# A minibinder against the putative phosphatase SixA

The target was a putative SixA protein phosphohistidine phosphatase from Gammaproteobacteria.

Target sequence: MDIIVIRHGIALDADKAHGLGLSDEERPLTPEGTRRTRAAAAGLRATLNELAVDDIVTSPLLRAVQTAEILAGYLDDPTIEEADVLAPPVDMAALDEYLHTHFGDRRLVLVGHEPDLATWVSWSLTRRRDRLMAFKKAGAALLEFPGPPDGGTSTLRWLLTARQLRKLG

Starting binder, 86 residues: MGYLIIIRYPLKEKVSLEEIKKLVENPEMIAVYETTKKGSTLWYIWFKDKKSAEKSAKKLMKKFKKREINLLDLKNYELILGQKMR

Backbone model:
């Protein structure tokens, strides 16, 4: 099972949104964030070399949903599923359990937030929560699992920033 | 840096993208979000140019008199037109 992990694109700053009366869940992607996410999505498509994505699973926060919608347009419109388990704070065991409901899927995209995504990658690679890497906004990683997701069972295939993805597309 | 118009109204009220496009001038981007949690529709209309943003906000306020419409200066963190959110 392949899992592509993606941090949401650049959104309206949290401090600016708070001062303007927007809740955290209502923070949208900026125009720059949208453009950079589209460019990263084209690059992600290129890494797949015609391999399909079965589903996109996203945090329900607007900035993640918008990122997922952009990705879907480049990945032949896979189903988008909102999962509360990806909203901060993420419970690593609950996320693994949720992903077991996708048993039989070959390739998933997960859209979420830092630092939880980096923690889950560390968990998947090493069974430890000490972060080994960080995602930049609209950056992605490919994890391979020999079976259902379980801590310490994954192989990291690649980790790319949005800028690096854009250059592939 | 830029300018942002936010429109909020109850989900049961409908405003099309075409209606919004007729009232705005030179937007950088338009996005819409429907939230079931608060039962609202939000429009986010982004502008680079202050004059276009102000003209568009005044047209939107005239057309949609009962809706929550705010024009924001994102560099200076400042409400230019409208009422406080909420």
């Amino acid at each position: 099972m392949d899992i592509i992990v993606i941090r949401h694109g650049i959104a309206l700053d949290a401090d600016k949104a708070h001062g303007l009366g927007l809740s955290d869940e209502e923070r949208p992607l900026t125009p720059e964030g949208t453009r950079r996410t589209r460019a990263a999505a084209a690059g992600l498509r290129a890494t797949l070399n015609e391999l399909a994505v079965d589903d996109i699973v996203t945090s329900p926060l607007l900035r993640a949903v918008q990122t997922a919608e952009i990705l879907a347009g480049y990945l032949d419109d896979p189903t988008i599923e909102e999962a509360d388990v990806l909203a901060p704070p993420v419970d690593m065991a609950a996320l693994d359990e949720y992903l077991h409901t996708h048993f039989g899927d070959r390739r998933l995209v997960l859209v979420g937030h830092e630092p939880d995504l980096a923690t889950w990658v560390s968990w998947s690679l090493t069974r430890r929560r000490d972060r080994l890497m960080a995602f930049k906004k609209a950056g992605a990683a490919l994890l391979e699992f020999p079976g259902p997701p379980d801590g310490g069972t994954s192989t990291l295939r690649w980790l790319l920033t949005a800028r690096q993805l854009r250059k592939l597309g | 840096m830029g300018y942002l118009i936010i429109i909020r109204y109850p989900l049961k009220e409908k405003v099309s993208l075409e209606e919004i496009k007729k009232l705005v001038e030179n937007p950088e981007m338009i996005a819409v979000y429907e939230t079931t949690k608060k039962g609202s529709t939000l429009w986010y209309i982004w502008f680079k140019d202050k004059k276009s943003a102000e003209k568009s906000a005044k047209k939107l306020m005239k057309k949609f008199k009962k809706r929550e419409i705010n024009l924001l200066d994102l560099k200076n963190y400042e409400l230019i037109l409208g009422q406080k959110m909420r």

The site on the target ran from L12, past the helical residues K16 and L20, through L22, E26 and P28 to a helix bearing P31, T34 and R35. L62 joined it from another helix. The binder faced this mixture of nonpolar and charged side chains mainly with its beta strands.

All structures and judgments of binding described here came from prediction, and none was measured. Each mutant was made from the best design so far, the incumbent, and was compared with it. Mutations were kept only when the mutant became the new incumbent.

## The charged contacts

The first mutant combined R8->N and E28->W. Binder R8, on strand 1, had formed a salt bridge with target E26, while binder E28, on strand 2, had rested against target P31 and paired with R35. The mutant was far inferior by the score. It could not be placed reliably on the target, so its contacts were unknown. Removing the charged partners may have contributed, but the two effects could not be separated.

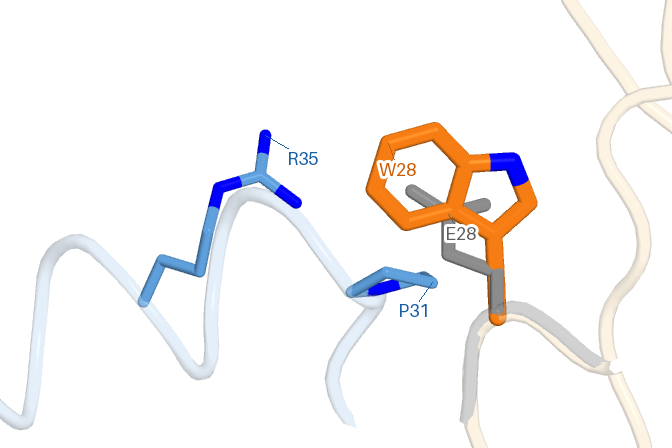
E28->W near target P31 and R35, overlaid on the incumbent's pose, with the old side chain gray, the new one orange and target residues blue. In every panel, a dashed line is a polar contact in that particular model; the description keeps to bonds found in a majority of the models.

R8->L again replaced the binder arginine facing target E26, this time alongside M85->W, at a loop position with no lasting target contact. The pair was predicted to weaken binding greatly. No dependable binding mode emerged, leaving it unclear whether the missing arginine, the added tryptophan or both were responsible.

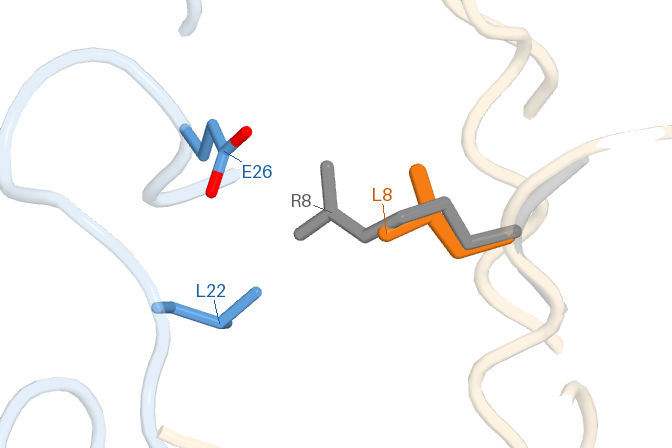
R8->L overlaid on the incumbent's pose, beside target L22 and E26.

## The central strand and the edge near target L20

Y44->W enlarged a residue on binder strand 3 that had lain against target P28 and L62 and hydrogen-bonded to the backbone of E26. By the score, this mutant was inferior. Tryptophan kept the nonpolar contacts, and binder M85 reached target L22, but the hydrogen bond disappeared. The tyrosine hydroxyl probably supplied an interaction that the larger ring could not reproduce.

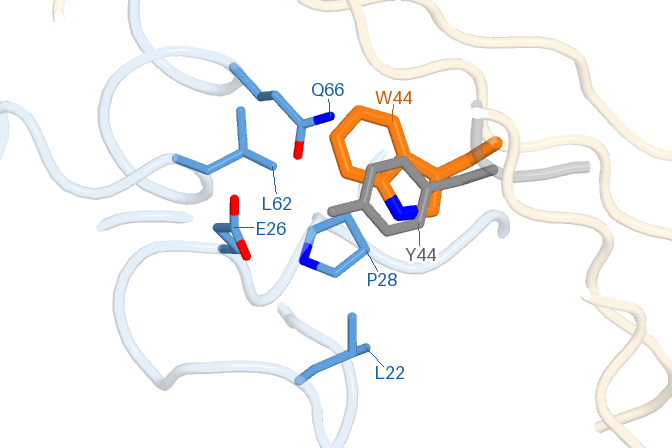
Y44->W among target L22, E26, P28, L62 and Q66.

On binder strand 4, L72->Y replaced a leucine that had touched target L20. The mutation was predicted to strengthen binding greatly, and the mutant became the incumbent. Tyrosine preserved the contact with L20 and added a hydrogen bond to its backbone. Elsewhere, binder Y33 and L42 met target E26 and binder Y44 met target L22, although binder W46 left target L12. A ring able both to pack and to donate a hydrogen bond apparently helped seat the wider interface.

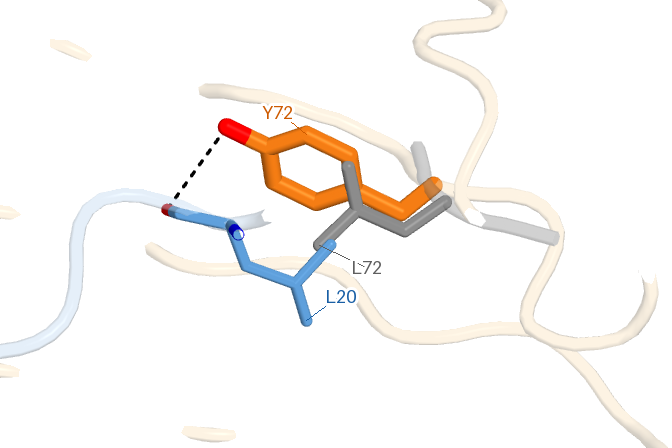
L72->Y beside target L20.

The next mutant carried R67->F and Y77->G. In the binder, loop residue R67 had made no consistent target contact, and Y77, on strand 5, had leaned on target K16. This mutant proved superior by the score, and both mutations were carried forward. F67 made no stable contact either, and G77 only grazed target L20, but the backbone of binder L74 gained a hydrogen bond to target K16. Removing the bulky ring may have made room for that bond, though neither mutation was tested alone.

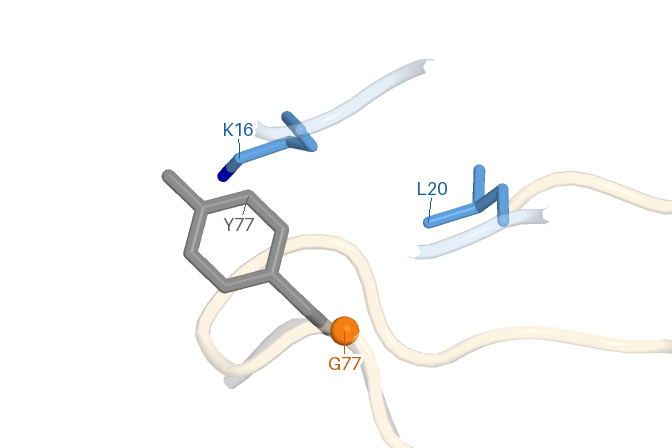
Y77->G with target K16 and L20.

Y44->R put a charged side chain where the binder's tyrosine had by now been touching target L22, P28 and L62 while bonding to the backbone of E26. Binding was predicted to weaken sharply. The modelling yielded no trustworthy arrangement of the complex. A flexible, charged residue was presumably ill suited to a patch lined by leucine and proline.

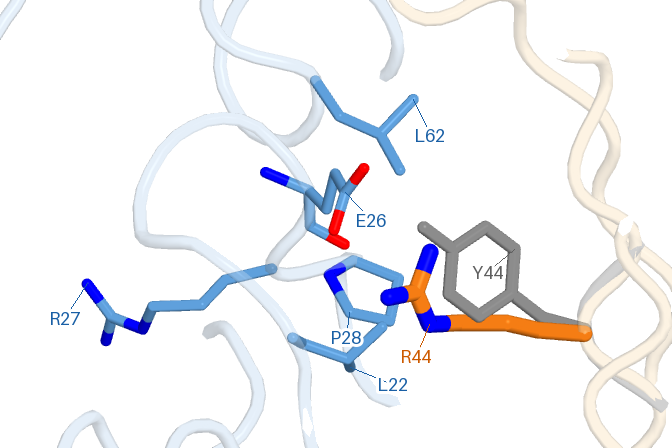
Y44->R overlaid on the incumbent's pose, with target L22, E26, R27, P28 and L62.

L74->F altered the binder loop residue whose backbone bonded to target K16. The result was inferior by the score. Phenylalanine retained that bond and added packing against target L12 and K16, yet binder W46 lost contact with target P28 and T30. The larger residue seemed to have gained its local contacts at a neighbour's expense.

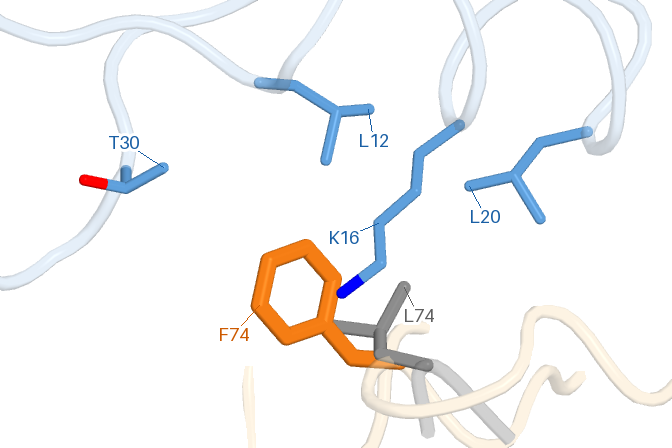
L74->F near target L12, K16, L20 and T30.

Y33->I was then paired with L74->Y. Binder Y33, on strand 2, had contacted target E26 and L62, and binder L74 had made the backbone bond to target K16. Together the mutations were predicted to weaken binding. I33 reached only L62, while Y74 lost the hydrogen bond and merely brushed target L12 and K16. Either the shorter reach at 33 or the extra bulk at 74 could have accounted for the decline.

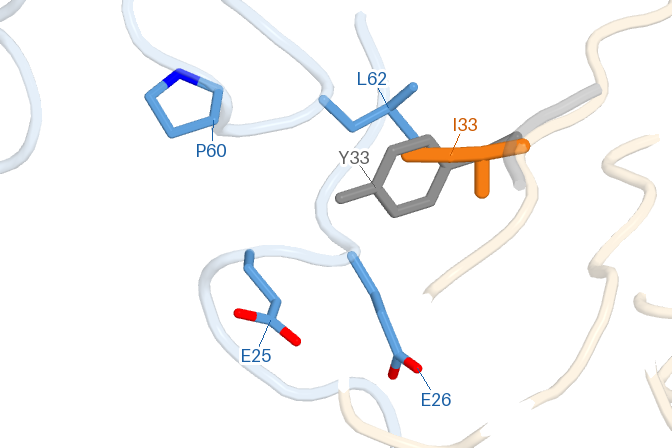
Y33->I with target E25, E26, P60 and L62.

## The surface around target P28 and P31

W46->F reduced the size of a ring on binder strand 3 that had covered target P28, T30 and P31. Predicted binding was essentially unchanged, and the incumbent stayed. Phenylalanine still met both prolines, and binder M29 took over the contact with T30. A smaller aromatic residue therefore appeared sufficient here.

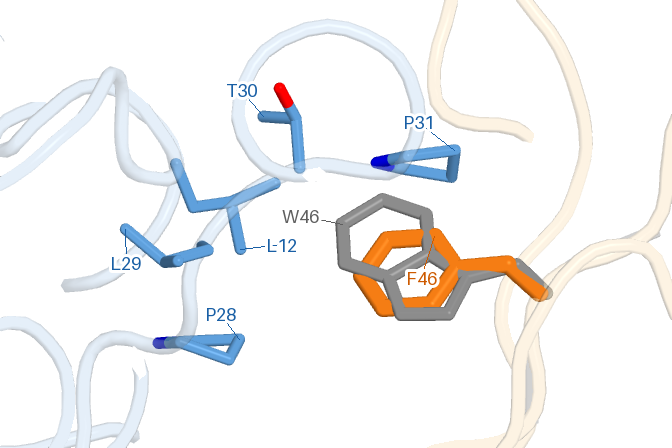
W46->F against target L12, P28, L29, T30 and P31.

Another mutant joined Y44->V to L74->D. The binder's tyrosine had engaged target L22, E26, P28 and L62, and its leucine had bonded through the backbone to target K16. This combination was far inferior by the score. D74 kept that bond and added a salt bridge to K16, but V44 touched only P28. Despite gains elsewhere, binder W46 lost target P28 and T30, and binder Y72 lost its hydrogen bond to target L20. Valine was probably too small for the patch, although the aspartate may have shared the blame.

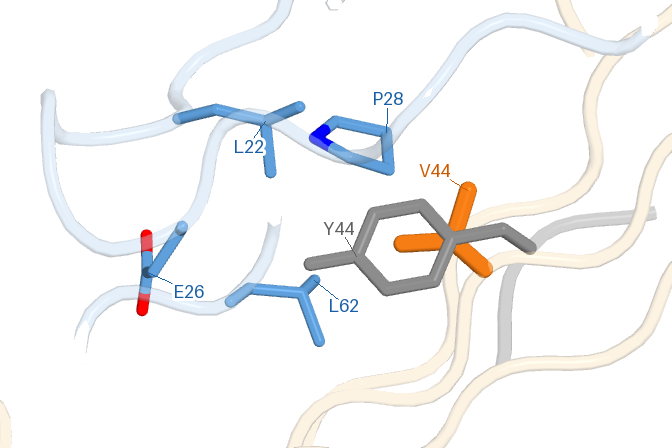
Y44->V among target L22, E26, P28 and L62.

M29->V and L42->R changed binder strands 2 and 3, where methionine had spanned target P31 and T34 and leucine had rested on target E26. A large weakening of binding was predicted. V29 no longer reached T34. R42 formed a salt bridge with E26, but binder R8 and Y33 lost their contacts with it. The new arginine may simply have displaced existing partners, and additions such as a salt bridge from binder K38 to target E25 did not compensate. Neither mutation's share was isolated.

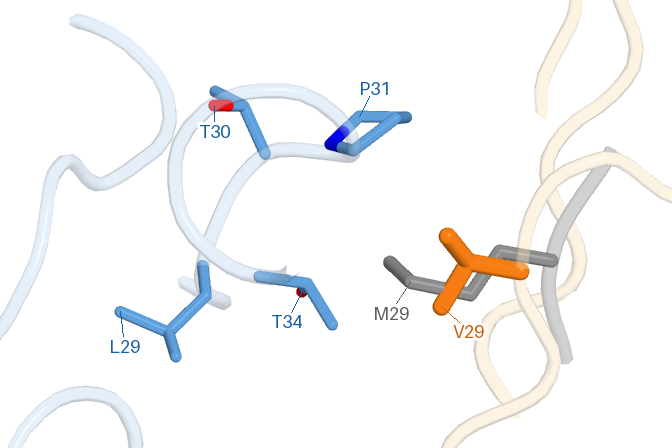
M29->V beside target L29, T30, P31 and T34.

L4->R came with E28->V. Binder L4, on strand 1, had lightly touched target L12 and L20, and binder E28 had contacted target P31 and R35. The mutant was far inferior by the score, and its position on the target remained uncertain. Placing a charge beside leucines and removing the partner of R35 were both plausible causes.

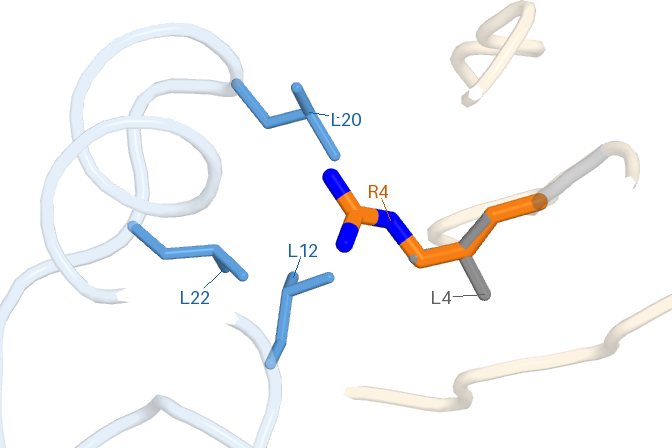
L4->R overlaid on the incumbent's pose, near target L12, L20 and L22.

W46->F, at the ring covering target P28, T30 and P31, was next combined with T36->K, at a binder loop position lacking any persistent target contact. By the score the mutant was about level with the incumbent, which was retained. As before, F46 kept the prolines and binder M29 picked up T30. K36 found no regular partner and seemed to add little.

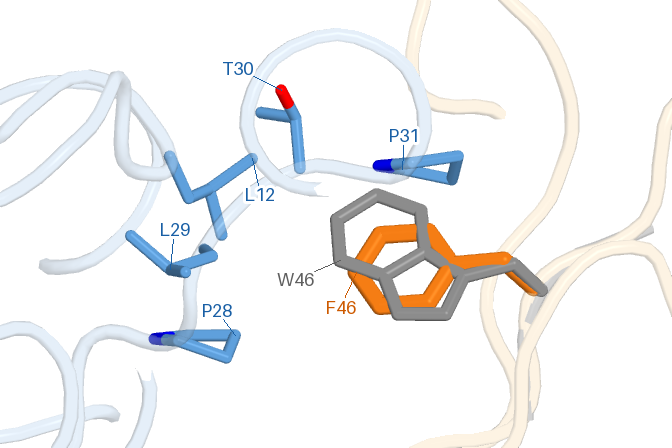
W46->F in the double mutant, with target L12, P28, L29, T30 and P31.

## Binder strand 2 and the flanking contacts

T35->S and T36->K changed adjacent binder residues at the end of strand 2, neither of which had held a stable contact with the target. The pair was predicted to strengthen binding, and this mutant became the incumbent. The new residues did not engage the target steadily either, so the contacts did not explain the gain. The earlier neutral result with K36 pointed toward S35 or the combination.

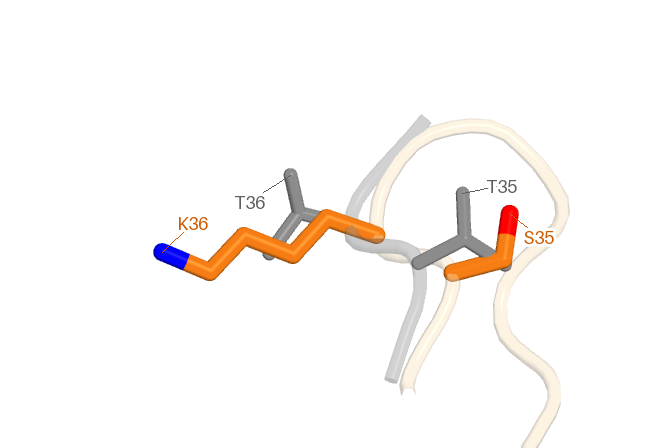
T35->S and T36->K, with no target residue near enough to be drawn.

R8->A and Y72->M replaced the binder arginine paired with target E26 and the tyrosine that had packed against and hydrogen-bonded to target L20. Predicted binding hardly moved, and neither mutation was kept. The salt bridge and hydrogen bond vanished, as did a bond from binder K38 to target S23. However, M72 lay along target K16, G19 and L20, and binder L4 settled onto target L12 and L20. Broader packing may have offset the polar losses. At least in this setting, R8 was dispensable.

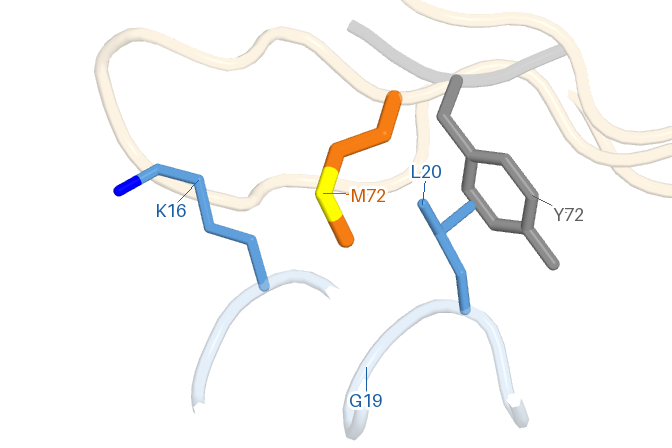
Y72->M alongside target K16, G19 and L20.

M29->F introduced a ring where the binder's methionine had met target P31 and T34. The mutant was inferior by the score. Phenylalanine touched the same residues, so the contacts offered no explanation, although a flexible chain may have fitted the helix surface more closely.

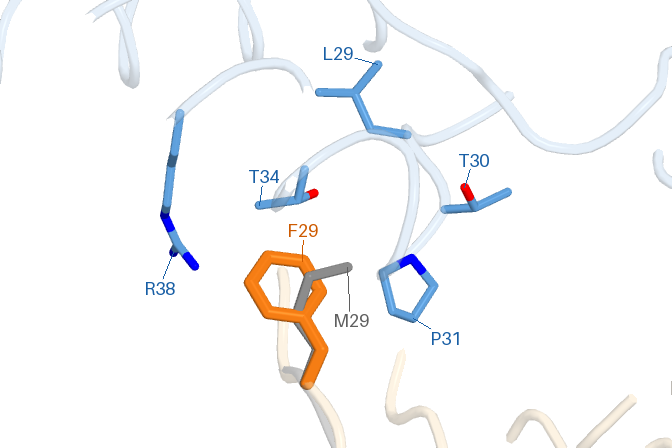
M29->F near target L29, T30, P31, T34 and R38.

E28->D and Y33->I shortened two side chains on binder strand 2. The glutamate had contacted target P31 and R35, and the tyrosine target E26 and L62. These mutations were predicted to weaken binding greatly. D28 preserved both the packing and the salt bridge, whereas I33 again lost E26. That recurring loss suggested a role for the tyrosine ring, but Y33->I was never tested alone, and the shorter acid may also have strained the fit.

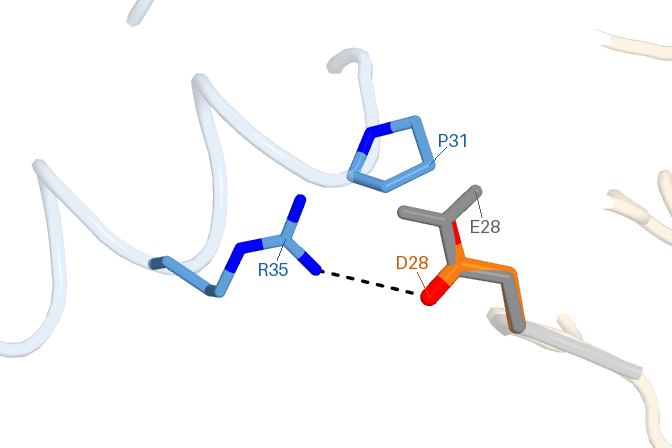
E28->D with target P31 and R35.

## The interface as a whole

The best design carried T35->S, T36->K, R67->F, L72->Y and Y77->G, and was far superior to the start by the score.

Final sequence: MGYLIIIRYPLKEKVSLEEIKKLVENPEMIAVYESKKKGSTLWYIWFKDKKSAEKSAKKLMKKFKKFEINLYDLKNGELILGQKMR

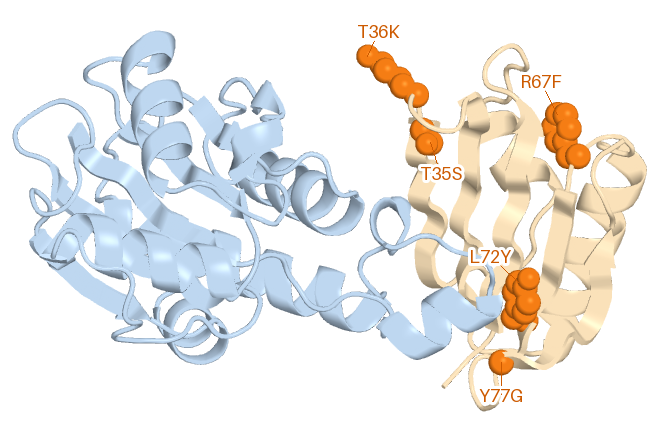
The final complex, with the target pale blue, the binder pale orange and side chains that differ from the start shown as orange spheres.

The predictions favored a binder whose tyrosines covered nonpolar target residues while hydrogen-bonding to the target backbone. Y44 did this at target L22, P28, L62 and E26, and was preferred to every replacement tried. Y72 did it at target L20 and far surpassed leucine, with methionine a possible alternative. Around these, the favored binder had tryptophan or phenylalanine at 46 over the target prolines, methionine at 29, tyrosine at 33, and leucine at 74 with its backbone available to target K16.

The favored charges were binder E28 opposite target R35, and binder K38 and R8 opposite target E26, although R8 could be spared in one combination. The predictions argued against rings at 29 and 74 and against arginine or tryptophan at 44. Less directly, through paired mutations, they also disfavored arginine at 4 or 42 and replacement of E28 or Y33. An added contact was no advantage in the models when established ones were lost with it.